Mutating a nanobody against dihydroneopterin aldolase

The target, dihydroneopterin aldolase from Sutterellaceae: MPWYTDSTLKNCRHIILKDIQKNMMIGAYEHEKLAPQPVVINVELFVQTSREEDCLENAYNYDEVIKAIDTVLGGGHIQLQETLVESIAQQLLENPLVQAVLVRSEKTNAYEQVKSAGVEIFKVRHDR

The starting nanobody, numbered sequentially along its chain: EVQLVESGGGLVQAGGSLRLSCVASGITLSTYALAWYRQPPGNERDWVATIDRHGTNYADSVKGRFTVSRDNAKNTLYLQMNSLEPEDTATYYCWDQVPDIWGQGTLVTVSS

Every structure and binding outcome here was computed, not measured.

The first candidate applied D52L/Q97R to the starting nanobody, the initial baseline, and predicted binding weakened sharply. Gln97 in CDR3 had rested against target Met24 and hydrogen-bonded to the backbone of Met25 and Leu73, while Asp52 in CDR2 had only grazed target Met25. The mutant could not be placed reliably, and the pairing left each mutation's share unclear.

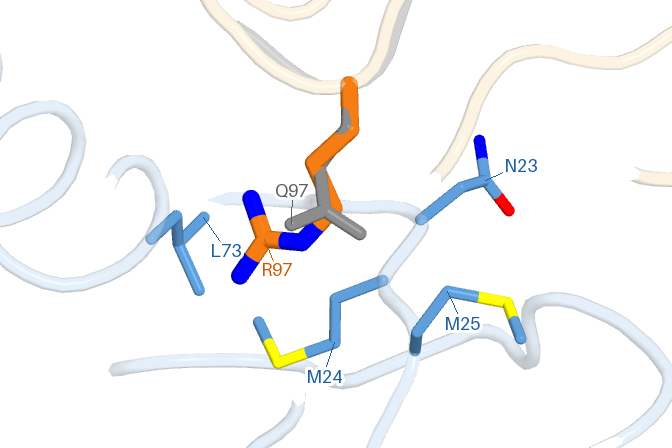
Q97R overlaid on the baseline pose, with the old side chain gray, the new one orange, and target Met24, Met25 and Leu73 blue. In every panel, a dashed line is a polar contact in that particular model; some don't hold up in repeat predictions, and the text doesn't count them.

The modeled complex suggested that N57Y, in CDR2, left binding about the same. Asn57 had touched target Leu34 and hydrogen-bonded to its backbone. Tyrosine kept only the packing, so the bond was apparently dispensable or offset by the ring. The baseline kept Asn57.

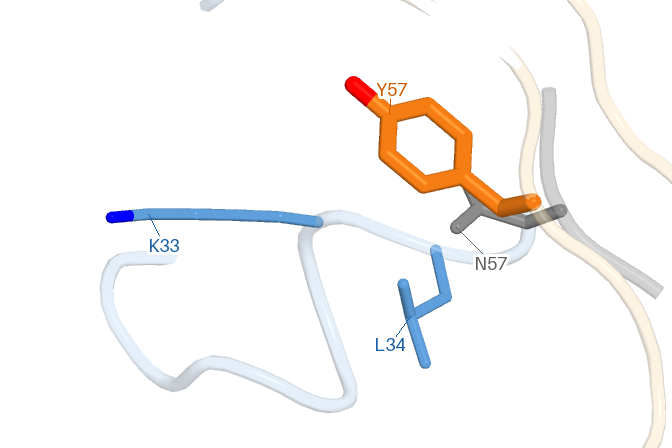
N57Y beside target Lys33 and Leu34.

Under T50E, also in CDR2, predicted binding was far worse. Thr50 had sat against target Met25, and glutamate gave no dependable complex. A longer, charged side chain probably suited this nonpolar neighbor poorly.

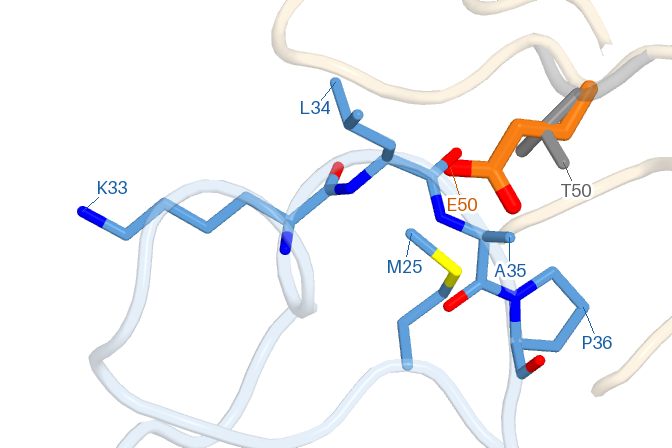
T50E overlaid on the baseline pose, near target Met25 and Leu34.

In the N57I variant, predicted recognition was poorer than in the baseline. Asparagine's contacts with target Leu34 gave way to an uncertain placement. Since tyrosine had lost the hydrogen bond harmlessly, isoleucine's branching near the backbone was a likelier cause.

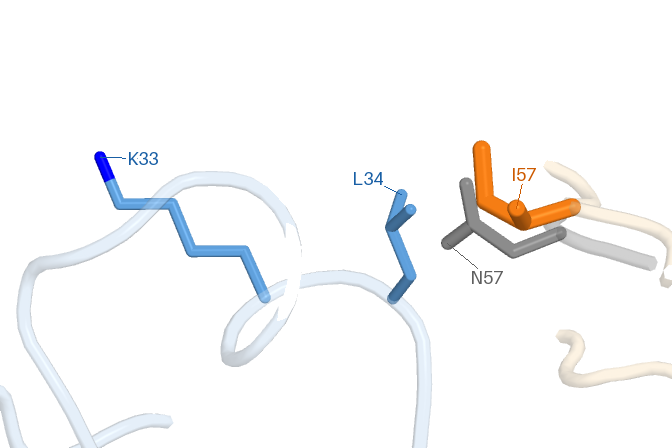
N57I beside target Lys33 and Leu34.

The computed consequence of V98S, in CDR3, was greatly weakened binding. Val98 had lain against target Asp70 and Leu73, whereas the serine variant found no convincing fit. A small hydroxyl side chain presumably could not replace valine's nonpolar packing.

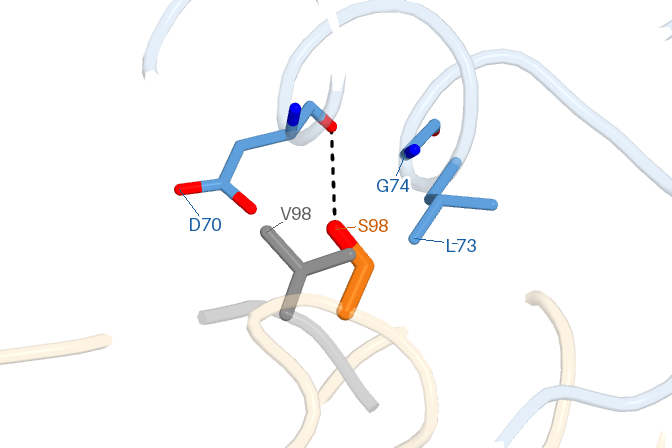
V98S near target Asp70, Leu73 and Gly74.

Q97R was then assessed alone, and the verdict was a large predicted loss. No reliable complex emerged, so this mutation could by itself account for the first candidate's result. Glutamine's amide can both donate and accept hydrogen bonds. Arginine's longer side chain only donates, and probably could not match the target backbone at Met25 and Leu73.

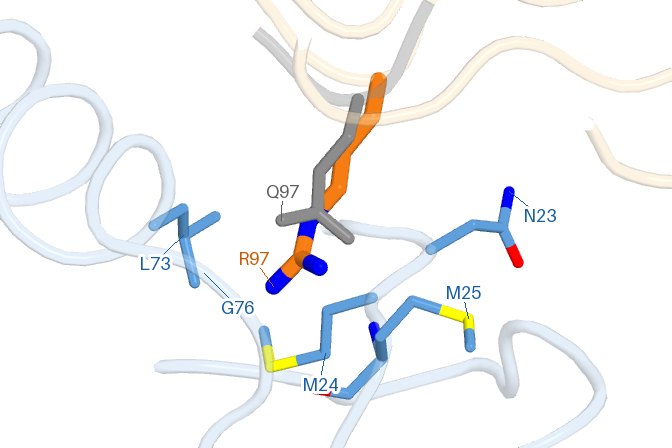
Q97R among target Met24, Met25 and Leu73.

When P99Y/D100K was applied to CDR3, predicted binding fell steeply. Pro99 had only brushed target Lys22 and Asp70, while Asp100 had met target Lys22 and hydrogen-bonded to the backbone of Asn23. The mutant's placement was uncertain. Repulsion between lysines and loss of proline's rigidity were both plausible, but could not be separated.

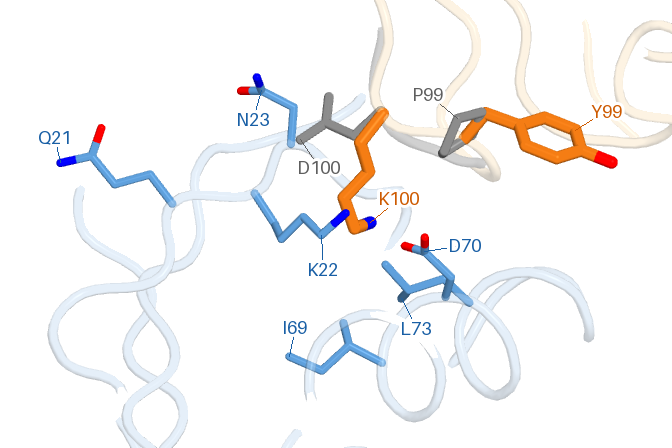
P99Y/D100K overlaid on the baseline pose, near target Lys22, Asn23 and Asp70.

Modeling suggested that A33M, in CDR1, loosened binding greatly. Ala33 had made marginal contact with target Met25, and methionine yielded no trustworthy arrangement. There may have been room for only a small side chain.

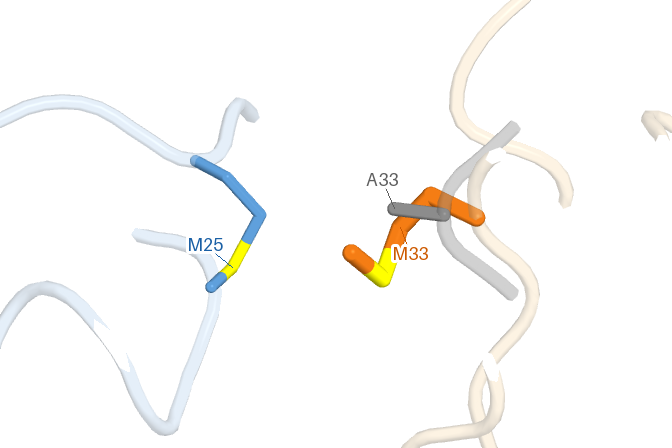
A33M beside target Met25.

Under D100P, binding was expected to be far worse. The model no longer settled on a complex. Proline lacks aspartate's polar end and constrains the loop, either of which could have disrupted the contacts with target Lys22 and Asn23.

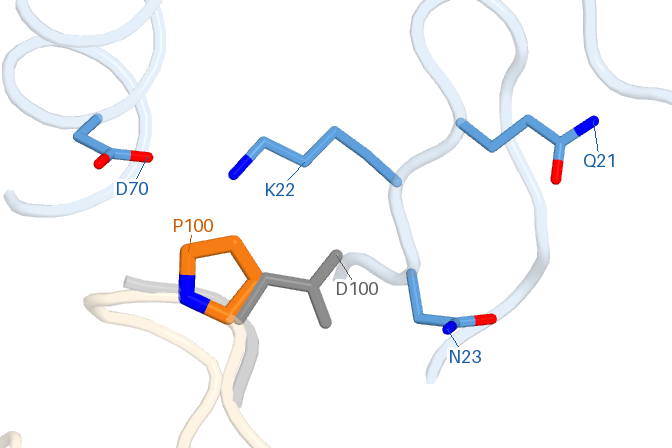
D100P overlaid on the baseline pose, near target Lys22 and Asn23.

In the T50L variant, modeled recognition was poorer than in the baseline. Leucine touched target Met25 just as threonine had, so the contacts did not explain the loss. Threonine's compactness or its hydroxyl may have mattered.

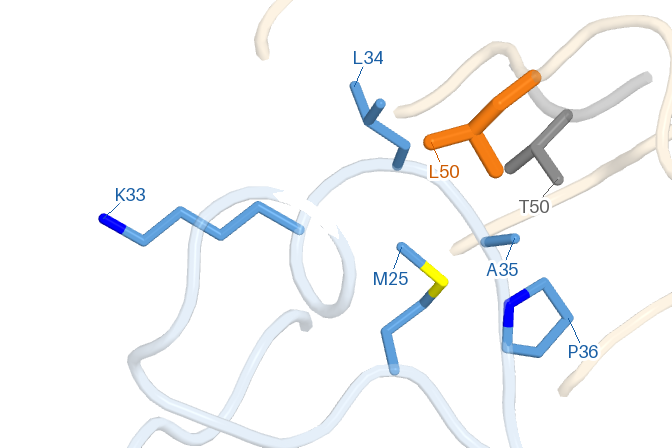
T50L near target Met25, Leu34 and Pro36.

The predicted consequence of D100W was much weaker binding. Tryptophan gave no credible placement, perhaps because its bulky rings could not reproduce aspartate's polar fit against target Lys22 and Asn23.

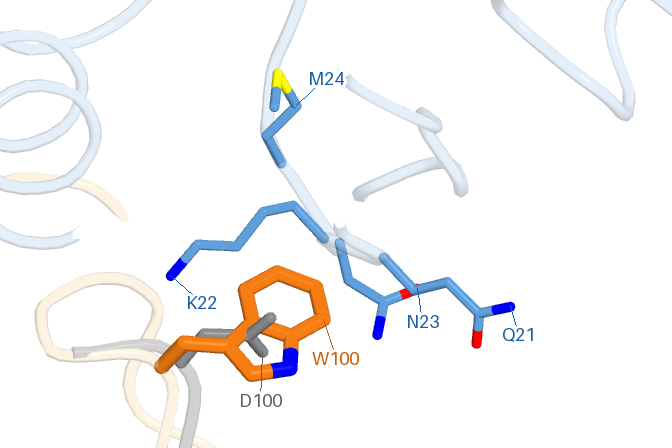
D100W overlaid on the baseline pose, near target Lys22, Asn23 and Met24.

For D100H, the computed verdict was a large loss, with the complex left uncertain. Histidine can form hydrogen bonds, so polarity alone seemed insufficient. Reaching the backbone of target Asn23 probably also required a suitable shape.

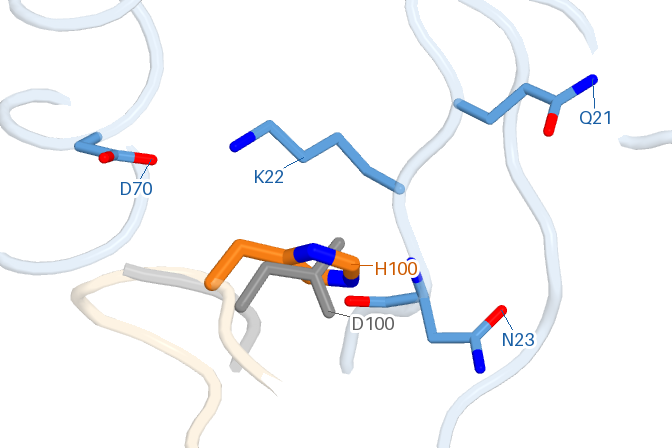
D100H near target Gln21, Lys22 and Asn23.

When T50A/V98I was applied, predicted binding weakened severely. Alanine trimmed the side chain facing target Met25, and isoleucine enlarged the one facing target Asp70 and Leu73. With no dependable structure and neither mutation tested alone, the cause remained open.

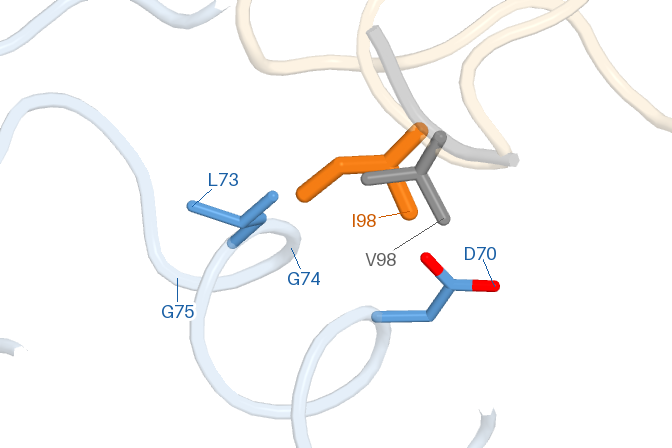
V98I overlaid on the baseline pose, near target Asp70 and Leu73.

The modeled complex suggested that Y32T, in CDR1, tightened binding. Tyr32 had leaned on target Gly74, whereas threonine reached both Gly74 and Gly76. Nanobody Arg53 also gained a hydrogen bond to the backbone of target Gly75. Glycines leave their backbone accessible, and a smaller residue probably let the loops approach it more closely. This candidate became the baseline.

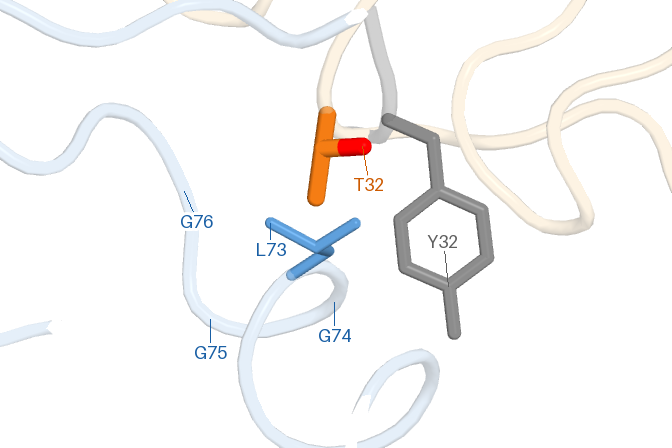
Y32T beside target Gly74, Gly75 and Gly76.

Under N57K/D100N, predicted binding was better. Asn57, which in this baseline only touched target Leu34, became a lysine that kept that contact and hydrogen-bonded to the backbone of target Lys33. Asn100 lost aspartate's packing against target Asn23 but retained the bond to its backbone and the contact with target Lys22. A negative charge there thus seemed unnecessary, although neither mutation could be credited alone. Both were carried forward.

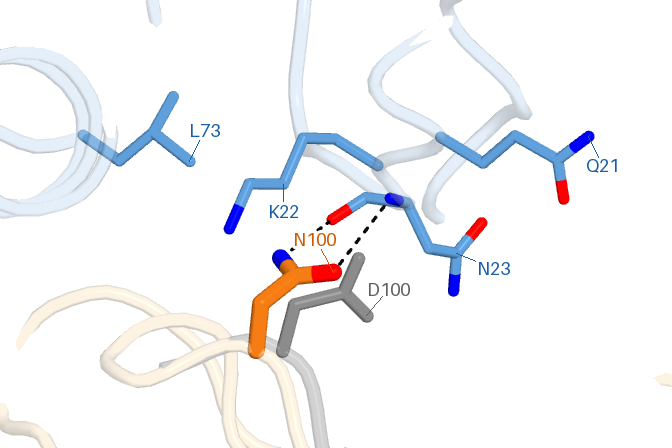
D100N near target Lys22 and Asn23.

In the N100E variant, predicted recognition improved over the baseline. Glutamate kept asparagine's contacts, restored packing against target Asn23 and made an additional hydrogen bond to it. Its longer reach probably helped, as might its charge near target Lys22. The gain came even though nanobody Trp95 and Gln97 lost contact with target Met24, and Gln97 lost its bond to target Leu73. Glu100 joined the baseline.

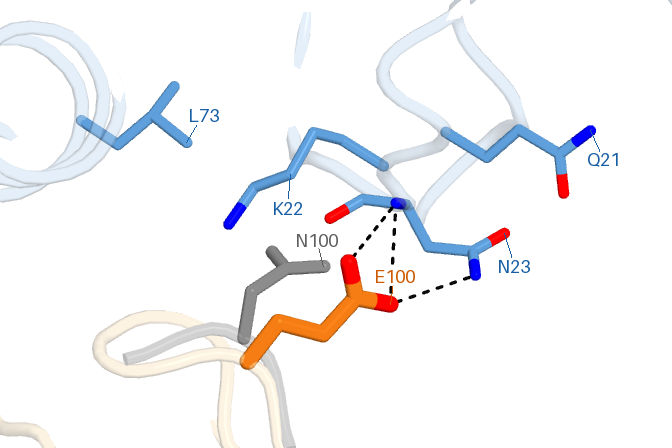
N100E near target Gln21, Lys22 and Asn23.

The computed consequence of T50N/W95M was far weaker binding. Thr50 by now both touched target Met25 and hydrogen-bonded to the backbone of Leu34, while Trp95 in CDR3 lay against target Asn23 and Pro36. The mutant had no reliable placement. Losing either threonine's fit or tryptophan's broad face could have been responsible.

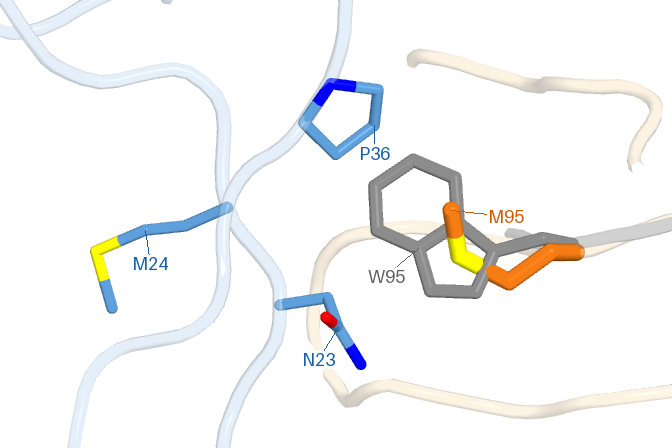
W95M overlaid on the baseline pose, near target Asn23 and Pro36.

For P99S, the verdict was a large predicted loss. Pro99 had only skimmed target Asp70, and serine made no consistent contact, yet the nanobody shifted. Its Thr32 left target Gly74 and Gly76, and its Tyr37 replaced Trp47 against target Ala35. Nanobody Asp52 and Arg53 came to rest against target Gly76 and Gly75, respectively. Proline had probably served by holding CDR3 in shape.

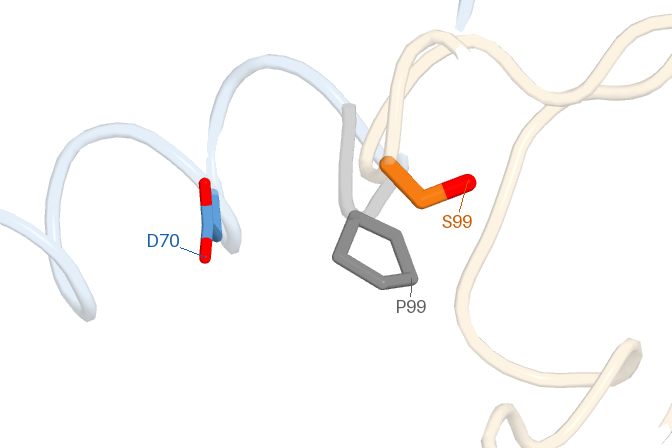
P99S beside target Asp70.

When P99K was applied, predicted binding dropped sharply. Lysine might in principle have paired with target Asp70, but no convincing complex appeared. This again pointed to a structural role for proline.

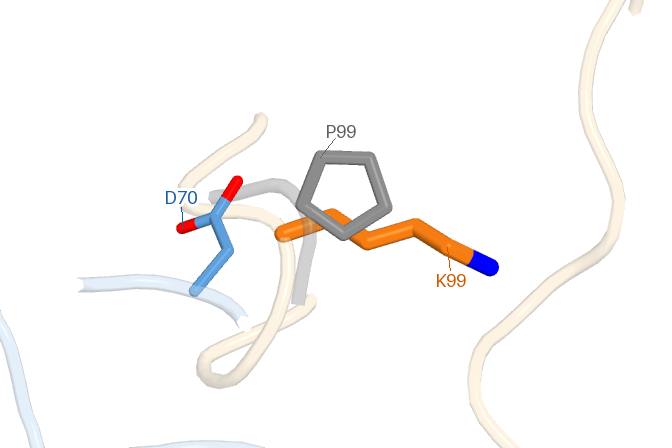
P99K overlaid on the baseline pose, beside target Asp70.

The best design overall carried Y32T/N57K/D100E. It was predicted to bind far better than the start, with moderate confidence in its modeled interface.

Its sequence was: EVQLVESGGGLVQAGGSLRLSCVASGITLSTTALAWYRQPPGNERDWVATIDRHGTKYADSVKGRFTVSRDNAKNTLYLQMNSLEPEDTATYYCWDQVPEIWGQGTLVTVSS

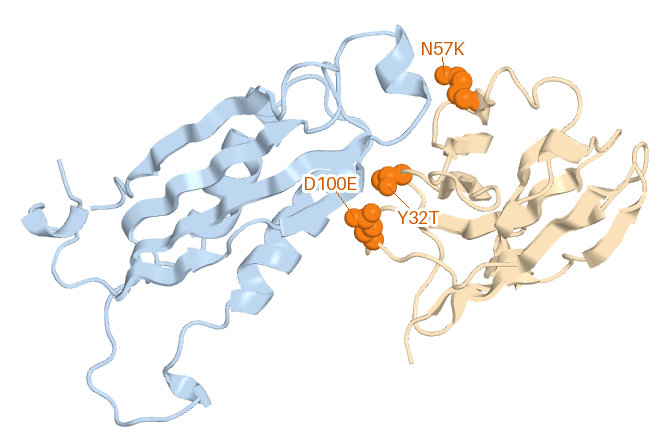
The final complex, with the target pale blue, the nanobody pale orange and the Y32T/N57K/D100E side chains as orange spheres.

Against this target, the predictions favored a binder that hydrogen-bonded to accessible backbone and packed closely around it. In CDR3, that meant Gln97 bonding to the backbone of target Met25, nonpolar Val98 against target Asp70 and Leu73, and Pro99, apparently to shape the loop. Position 100 suited a carboxylate or amide facing target Lys22 and Asn23, with glutamate preferred. Trp95 covered target Asn23 and Pro36, while framework Tyr37 and Trp47, never mutated, met the target from Leu34 to Pro36.

In the other loops, the predictions favored small Thr32, accompanied by Arg53, at the target's glycine stretch, and Thr50 and Ala33 beside target Met25. Position 57 accepted asparagine, tyrosine or lysine against target Leu34, although lysine's bond to target Lys33 was absent from the final model. The predictions disfavored methionine at 33, glutamate or leucine at 50, isoleucine at 57, arginine at 97, serine at 98, the tested replacements of Pro99, and ring-containing side chains at 100.